# Side-chain preferences of a nanobody against Na(+)-translocating NADH-quinone reductase subunit F

An arginine projects from a helix, with an aspartate as its next neighbour, at the site considered here on Na(+)-translocating NADH-quinone reductase subunit F from Bacteroidota. None of the nanobodies below has been made or assayed, so their structures and binding effects are all predictions.

Target sequence: MPIPLTGEELHYLAMNIVGTALRDDLQWEFLLVNSKLKKDPQFVCVDKNKQKHFIIVRAVPYGEDPDAYDPILMQMVRKHAEKYQAKTYFAGVGLTNIENQEYPIYKNQPYKVNFKGLLEIR

Starting nanobody (VHH): QVQLQESGGGLVQAGGSLRLSCTTSGFDNIFSTISWFRQAPGEEREFVGRINIRRGSTRYADSVKGRFTISRDNAKNTFYLQMNSLKTEDTAVYYCAAESFVPAADYWGQGTQVTVSS

Here is the predicted structure of the unmutated complex.
């Protein structure tokens, strides 16, 4: 019987998708990687201009809008990031079963990703 | 358990070509990339290139850009490093690696020797 991914495993999957984009597409350097659920940010990065970036990652299951974020939470994180002169981003990663969004994603089986990139919170 | 095995190394004349293989087993959802590194005797390990497992996009070190190409055979869980226009400075042991951010982990093969003669 196939084993569904847990919420923690979905979070890890989303973080690995975002982390790869930060490293390879943006070429940002990592200052912090924090995998614990309910602890934000998941990533703190610095770019070549020494600008710091706080990235909040959320897995968004079942085909929901990956850019939909909690505005109260994100403003709290942005206010905290200002103490470090850092910009704040939401990175929503849509994850769904390849055949039916009502089914869980199963370990070691294919799945669909909808990731539109970082959304800066101002 | 994730295991990686490189093959395809050998002796080749400068200007020649060689294709390395990285065969993977025990792979799971958390690994996002397969990377190639190389190390010559007495030198630090050098990044060569990387492929995103899901998207297939690649990036390369400047020293090999335009000469080396990474590709994948999904049916066999095999990744390839095609090396063209080889130079003597490409002589090294070549490694493939699977990396993850969460959990922080990397897995390495045993390496395969590439020797480029003038």
């Amino acid at each position: 019987m196939p084993i569904p991914l847990t919420g923690e495993e979905l979070h890890y999957l989303a973080m690995n998708i975002v982390g790869t984009a930060l490293r390879d597409d943006l070429q940002w350097e990592f200052l912090l990687v924090n995998s614990k659920l309910k602890k934000d940010p998941q990533f703190v990065c610095v770019d070549k201009n020494k600008q710091k970036h706080f990235i909040i990652v959320r897995a968004v299951p079942y085909g929901e809008d990956p850019d939909a974020y909690d505005p109260i939470l994100m403003q709290m994180v942005r206010k905290h990031a200002e103490k470090y002169q850092a910009k704040t981003y939401f990175a929503g990663v849509g994850l769904t079963n390849i055949e039916n969004q009502e089914y869980p994603i199963y370990k070691n089986q294919p799945y669909k990703v909808n990731f539109k990139g970082l959304l800066e919170i101002r | 358990q994730v295991q990686l095995q490189e093959s395809g190394g050998g002796l080749v004349q400068a200007g020649g070509s060689l294709r390395l293989s990285c065969t993977t087993s025990g792979f799971d959802n958390i690994f996002s990339t397969i990377s190639w590194f190389r190390q010559a005797p007495g030198e630090e390990r050098e990044f060569v290139g990387r492929i995103n497992i899901r998207r297939g996009s690649t990036r390369y070190a400047d020293s090999v850009k335009g000469r080396f190409t990474i590709s994948r055979d999904n049916a066999k869980n095999t990744f390839y490093l095609q090396m063209n226009s080889l130079k003597t400075e490409d002589t090294a042991v070549y490694y493939c690696a699977a990396e993850s951010f969460v959990p922080a982990a990397d897995y390495w093969g045993q390496g395969t020797q590439v020797t480029v003669s003038s």

Residues are numbered sequentially along each chain, without an antibody scheme. In the starting complex, that arginine, target R23, meets binder T33, R50, E99 and F101, while target D24 meets binder R50 and R59. CDR1 and CDR3 both hydrogen-bond to target N16. Each mutant is made from, and compared with, the parent, meaning the best design so far.

## 1. V102M

With V102M in CDR3, predicted affinity falls. The valine rests against target Y12, M15 and S35, and its backbone bonds to N16. Methionine keeps these contacts and reaches V33, but binder S32 loses its hydrogen bond to the target's N16 backbone. The longer side chain may shift how the loops sit.

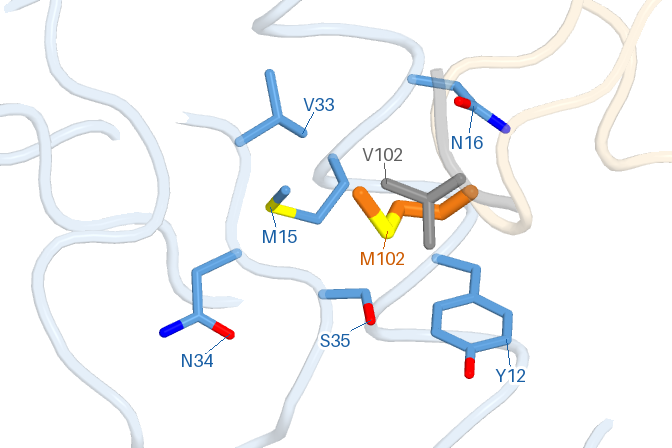
V102M, with the old side chain in gray, the new one in orange, and target Y12, M15, N16, V33 and S35 in blue. Dashes in these pictures mark polar contacts in a single prediction; the text follows the consensus of the predictions, so the two can differ.

## 2. F101Y

The CDR3 mutation F101Y makes predicted affinity fall steeply. The parent's phenylalanine lies against target N16, G19, T20, R23 and F30. The mutant cannot be placed reliably, so its contacts are unknown, but the added hydroxyl may lack room or a polar partner.

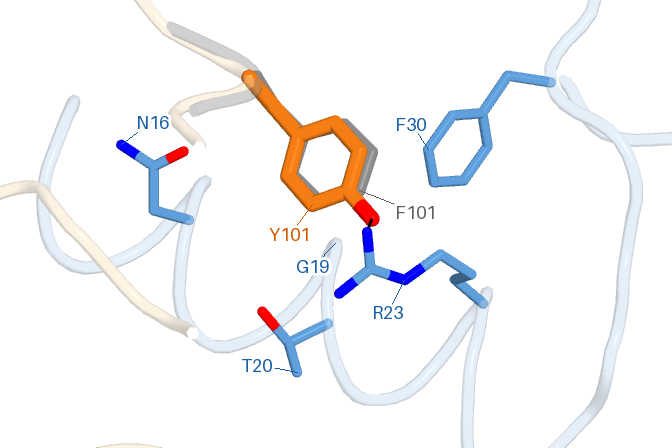
F101Y with target N16, G19, T20, R23 and F30.

## 3. V102F

Predicted affinity falls for V102F. The ring retains valine's contacts and extends its packing to target N16, V33 and F43, yet binder S32 again loses its bond to N16. As with methionine, bulk seems to cost more than the added contact returns.

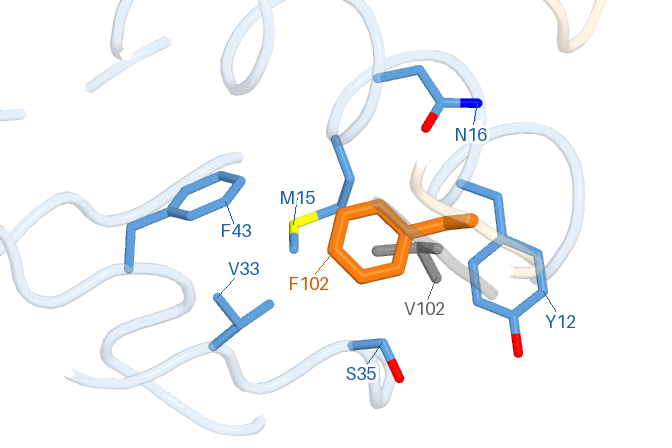
V102F among target Y12, M15, N16, V33, S35 and F43.

## 4. R54H

R54H, in CDR2, lowers predicted affinity. Arginine leans on target V113, whereas histidine lies against I17 and Y111 and hydrogen-bonds to the latter. These reasonable-looking contacts do not explain the loss.

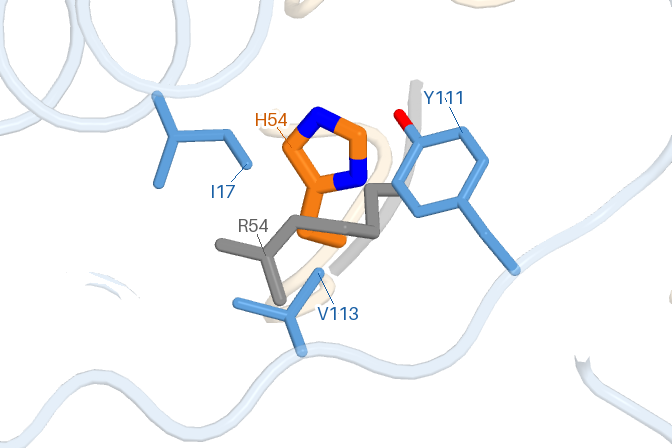
R54H beside target I17, Y111 and V113.

## 5. D28N

D28N leaves predicted affinity about the same and is not kept. Aspartate and asparagine alike only graze target N108, which suggests that charge matters little at this CDR1 position.

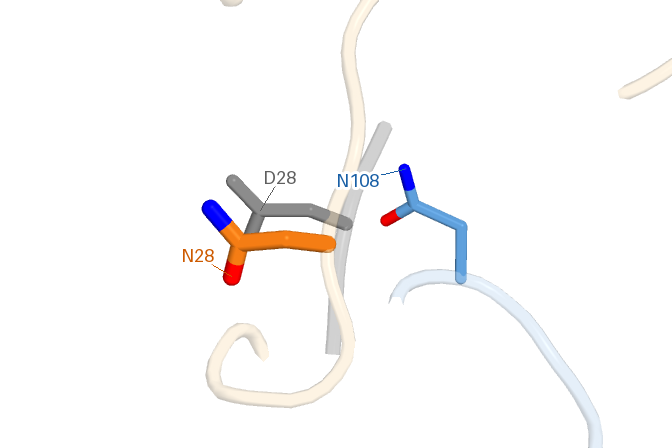
D28N near target N108.

## 6. R55T

Predicted affinity rises with R55T, and this mutant becomes the parent. Neither side chain at this CDR2 position makes lasting contact with the target, so any explanation is indirect. Removing a positive charge next to binder R54, or altering the loop's preferred shape, might help.

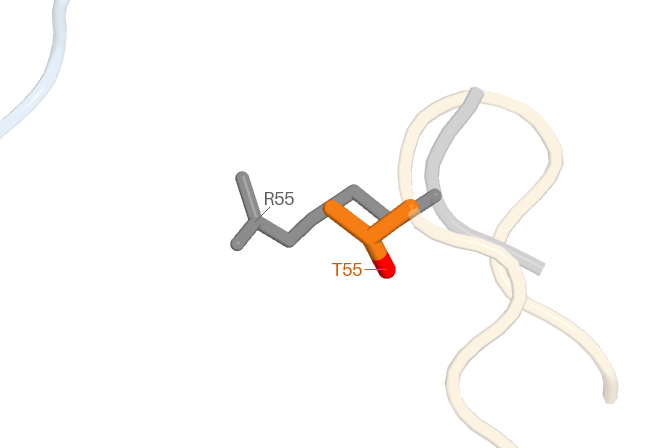
R55T, with no target residue close enough to draw.

## 7. T33D/R50Y

The pair T33D/R50Y has little effect on predicted affinity, and the parent stays. In CDR1, aspartate replaces threonine's hydrogen bond to target R23 with a salt bridge. In CDR2, tyrosine gives up arginine's salt bridge to target D24 but removes a like charge beside R23, and it packs against and hydrogen-bonds to both. Binder S32 loses contacts with target N16 and T20, so gains and losses may cancel.

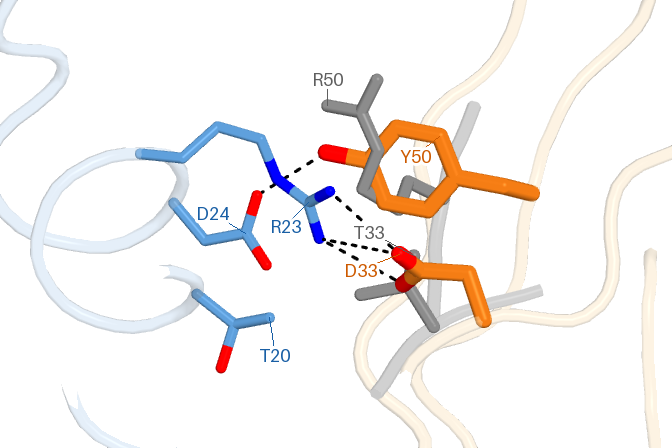
T33D/R50Y with target T20, R23 and D24.

## 8. I30E/S100G

For I30E/S100G, in CDR1 and CDR3, predicted affinity falls. Position 30 keeps its backbone bond to target N16, and position 100 still only brushes that residue. Elsewhere, binder E99 loses its salt bridge to target R23, and binder S32 loses contacts with target N16 and T20. Either the new charge or glycine's flexibility could be responsible.

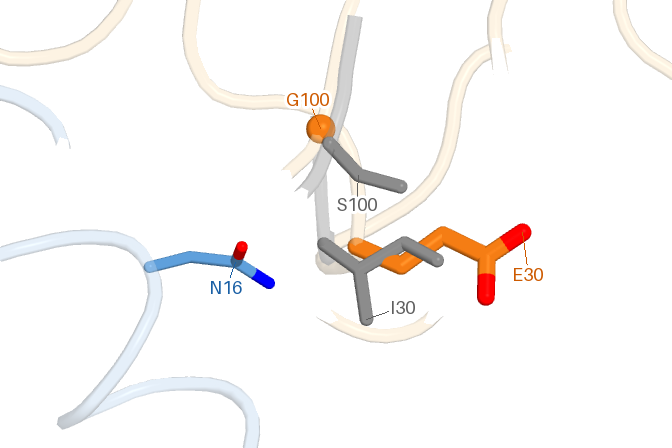
I30E/S100G around target N16.

## 9. F101L

Predicted affinity holds roughly level with F101L, which is not adopted. Leucine preserves the backbone bond to target N16 and the packing on G19, T20 and F30, though not that on N16 and R23. Set beside F101Y, this suggests that a nonpolar side chain matters more here than an aromatic ring.

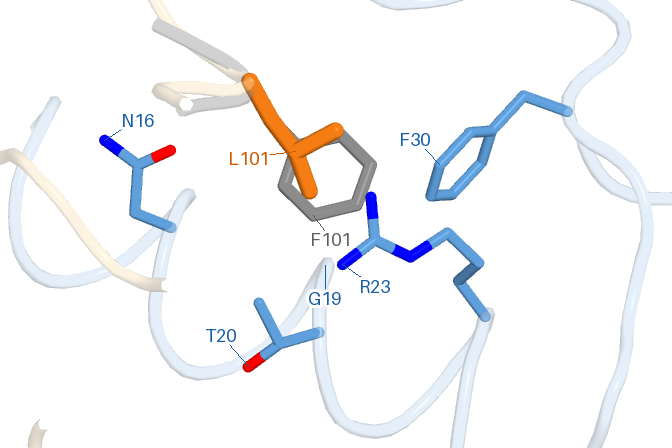
F101L with target N16, G19, T20, R23 and F30.

## 10. R50Q

A large fall in predicted affinity follows R50Q. Arginine lies along target R23, despite their like charges, and forms a salt bridge with D24. No dependable bound structure emerges for the mutant, but the shorter, neutral glutamine cannot supply that bridge and may also pack less well.

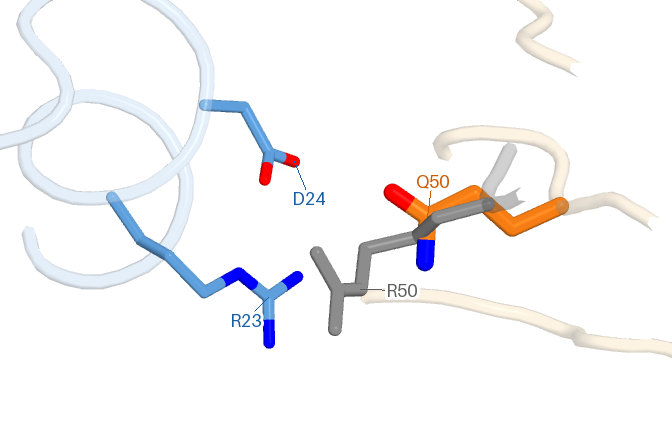
R50Q beside target R23 and D24.

## 11. F27S/V102W

Predicted affinity falls sharply for F27S/V102W. In the parent, F27 of CDR1 scarcely meets target N108, while V102 sits against target Y12, M15 and S35. The mutant's placement is uncertain. Crowding by tryptophan would fit the earlier results at 102, although F27S may contribute.

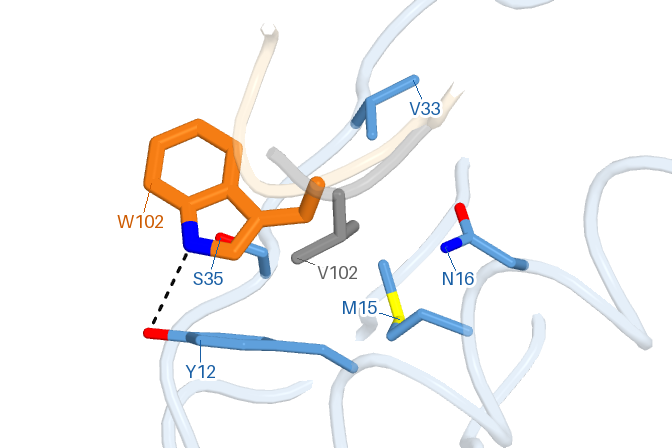
V102W with target Y12, M15, N16, V33 and S35.

## 12. T33W/R59K

T33W/R59K brings predicted affinity down. Tryptophan lies against target R23 without threonine's hydrogen bond, and lysine in CDR2 only skims target D24 and Q27, whereas arginine packs against D24. Binder S32 also loses contacts with target N16 and T20. The effects of the two mutations cannot be separated.

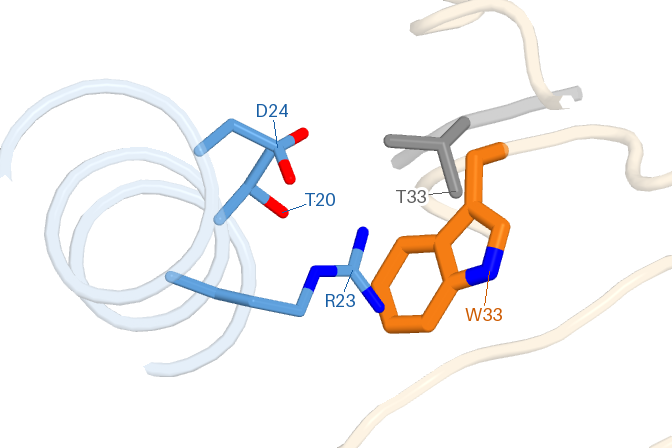
T33W near target T20, R23 and D24.

## 13. R50S

With R50S, predicted affinity falls far below the parent's. Serine has no stable contact with the target, forfeiting both the packing on R23 and the salt bridge to D24. It is probably too short to reach them.

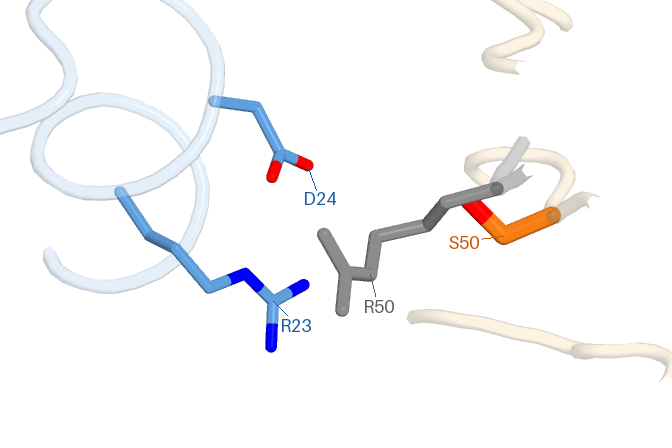
R50S with target R23 and D24.

## 14. R50Y/R59Y

Predicted affinity falls when R50Y/R59Y is introduced. Y50 again packs against and hydrogen-bonds to target R23 and D24, and Y59 rests on D24 as arginine does. Binder S32 loses the same contacts as in the neutral T33D/R50Y mutant, so that loss cannot explain the difference. Either R59Y is costly or Y50 needs D33 to compensate.

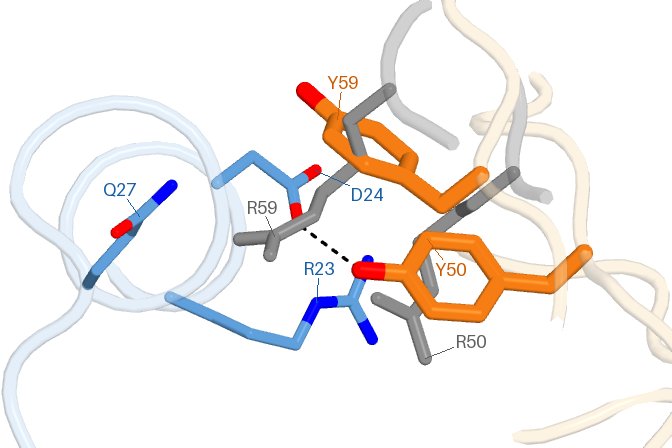
R50Y/R59Y beside target R23, D24 and Q27.

## 15. R50K

R50K lowers predicted affinity. Lysine keeps the salt bridge to target D24 and the like charge near R23, but no longer packs against R23, and binder S32 loses its bond to target N16. Charge alone appears insufficient, with arginine's flat guanidinium group probably adding useful contact surface.

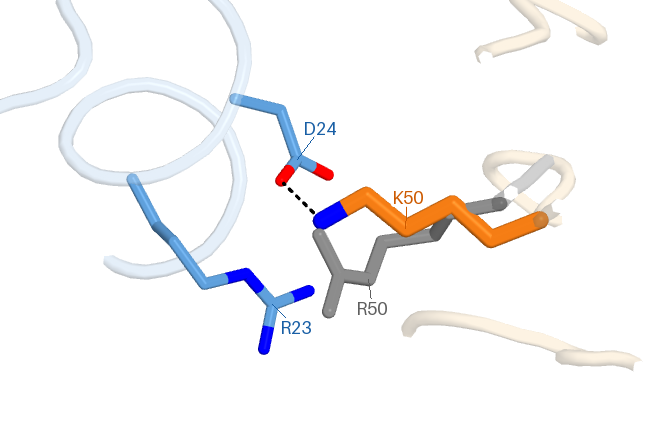
R50K next to target R23 and D24.

## 16. V102R

Predicted affinity falls with V102R. Arginine still meets target Y12 but loses M15, S35 and the backbone bond to N16, while binder T33 and F101 lose their contacts with target R23. A long, charged side chain seems poorly suited to this partly nonpolar patch.

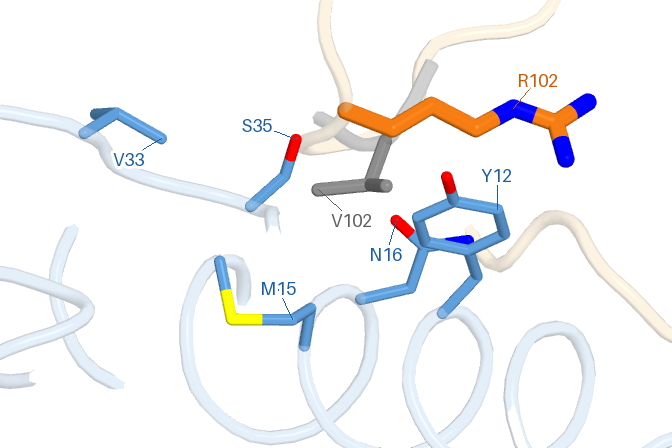
V102R among target Y12, M15, N16, V33 and S35.

## 17. I30L/P103L

With I30L/P103L, predicted affinity rises greatly, making this mutant the parent. L30 keeps the backbone bond to target N16 and adds packing against Y12, whose ring suits a nonpolar partner. Position 103 in CDR3 has no persistent target contact before or after, though replacing proline may relax the loop. Binder N52 gains a hydrogen bond to target T20, and binder S32 trades its bonds to target N16 and T20 for packing on N16. Neither mutation can be credited alone.

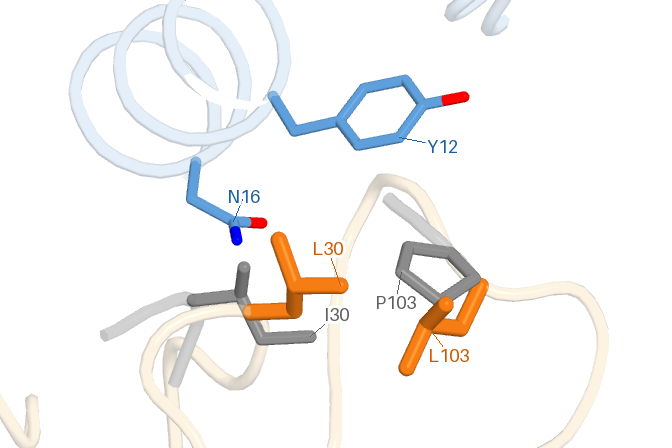
I30L/P103L with target Y12 and N16.

## 18. L30N

L30N causes a steep fall in predicted affinity. Asparagine still touches target Y12 and keeps the backbone bond to N16, although binder R59 no longer packs on target D24. These changes hardly account for so large a loss, but a polar amide may be a poor substitute for leucine against the ring.

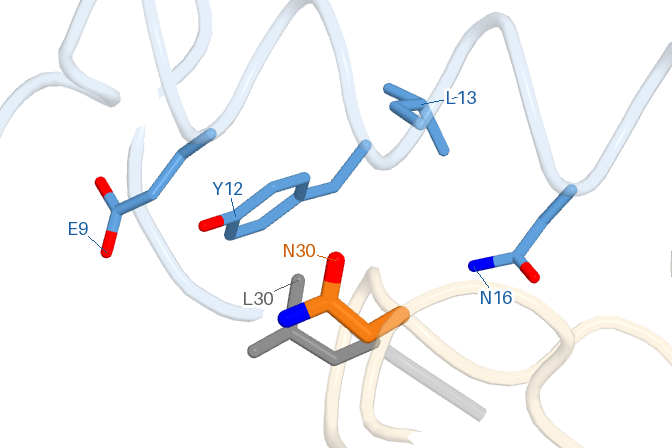
L30N near target E9, Y12, L13 and N16.

## 19. V102M

Repeated in the current parent, V102M makes predicted affinity fall sharply. Methionine retains target M15 and S35 and gains packing and a backbone bond with N16, but leaves Y12. Binder N29 and T33 lose their hydrogen bonds to target N108 and R23, respectively. Extra length at 102 again appears to disturb the wider interface.

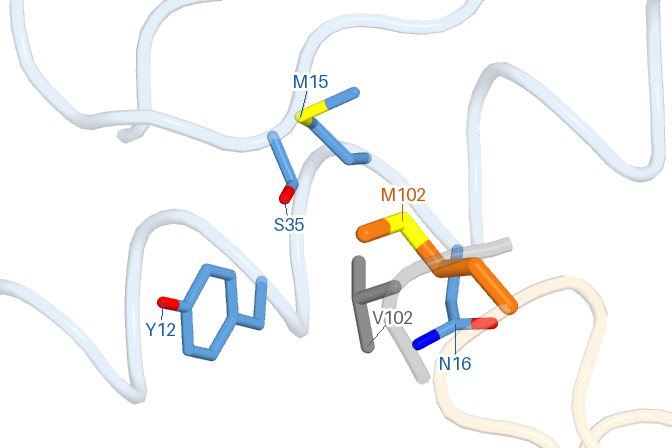
V102M with target Y12, M15, N16 and S35.

## What the target favors

The best design overall is mutant 17, which carries I30L/R55T/P103L. Its predicted affinity is far above that of the start, and its interface is modelled with confidence.

Final nanobody: QVQLQESGGGLVQAGGSLRLSCTTSGFDNLFSTISWFRQAPGEEREFVGRINIRTGSTRYADSVKGRFTISRDNAKNTFYLQMNSLKTEDTAVYYCAAESFVLAADYWGQGTQVTVSS

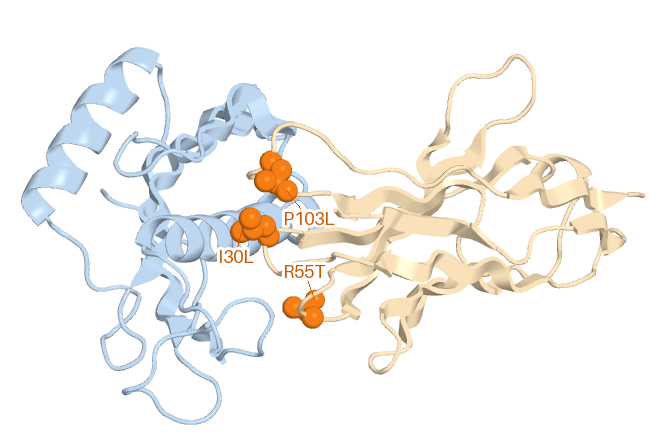
The whole final complex, with the target in pale blue, the binder in pale orange and side chains that differ from the start as orange spheres.

The predictions favor an interface carried by binder positions 30, 50, 101 and 102. At 50 they favor arginine, which both pairs with target D24 and packs along R23. Lysine does worse, glutamine and serine much worse, and tyrosine keeps level only alongside D33. Position 101 suits phenylalanine or leucine over target G19, T20 and F30, but not tyrosine. At 102, compact valine against target Y12, M15 and S35 is preferred to every longer or bulkier side chain tried.

At 30, the predictions favor nonpolar leucine against target Y12, in combination with L103, and argue against polar replacements. Around this core, they support keeping binder T33, R54 and R59, and placing threonine rather than arginine at 55. Adding bulk merely to touch more of the target is best avoided, since extra contacts here can accompany lower predicted affinity.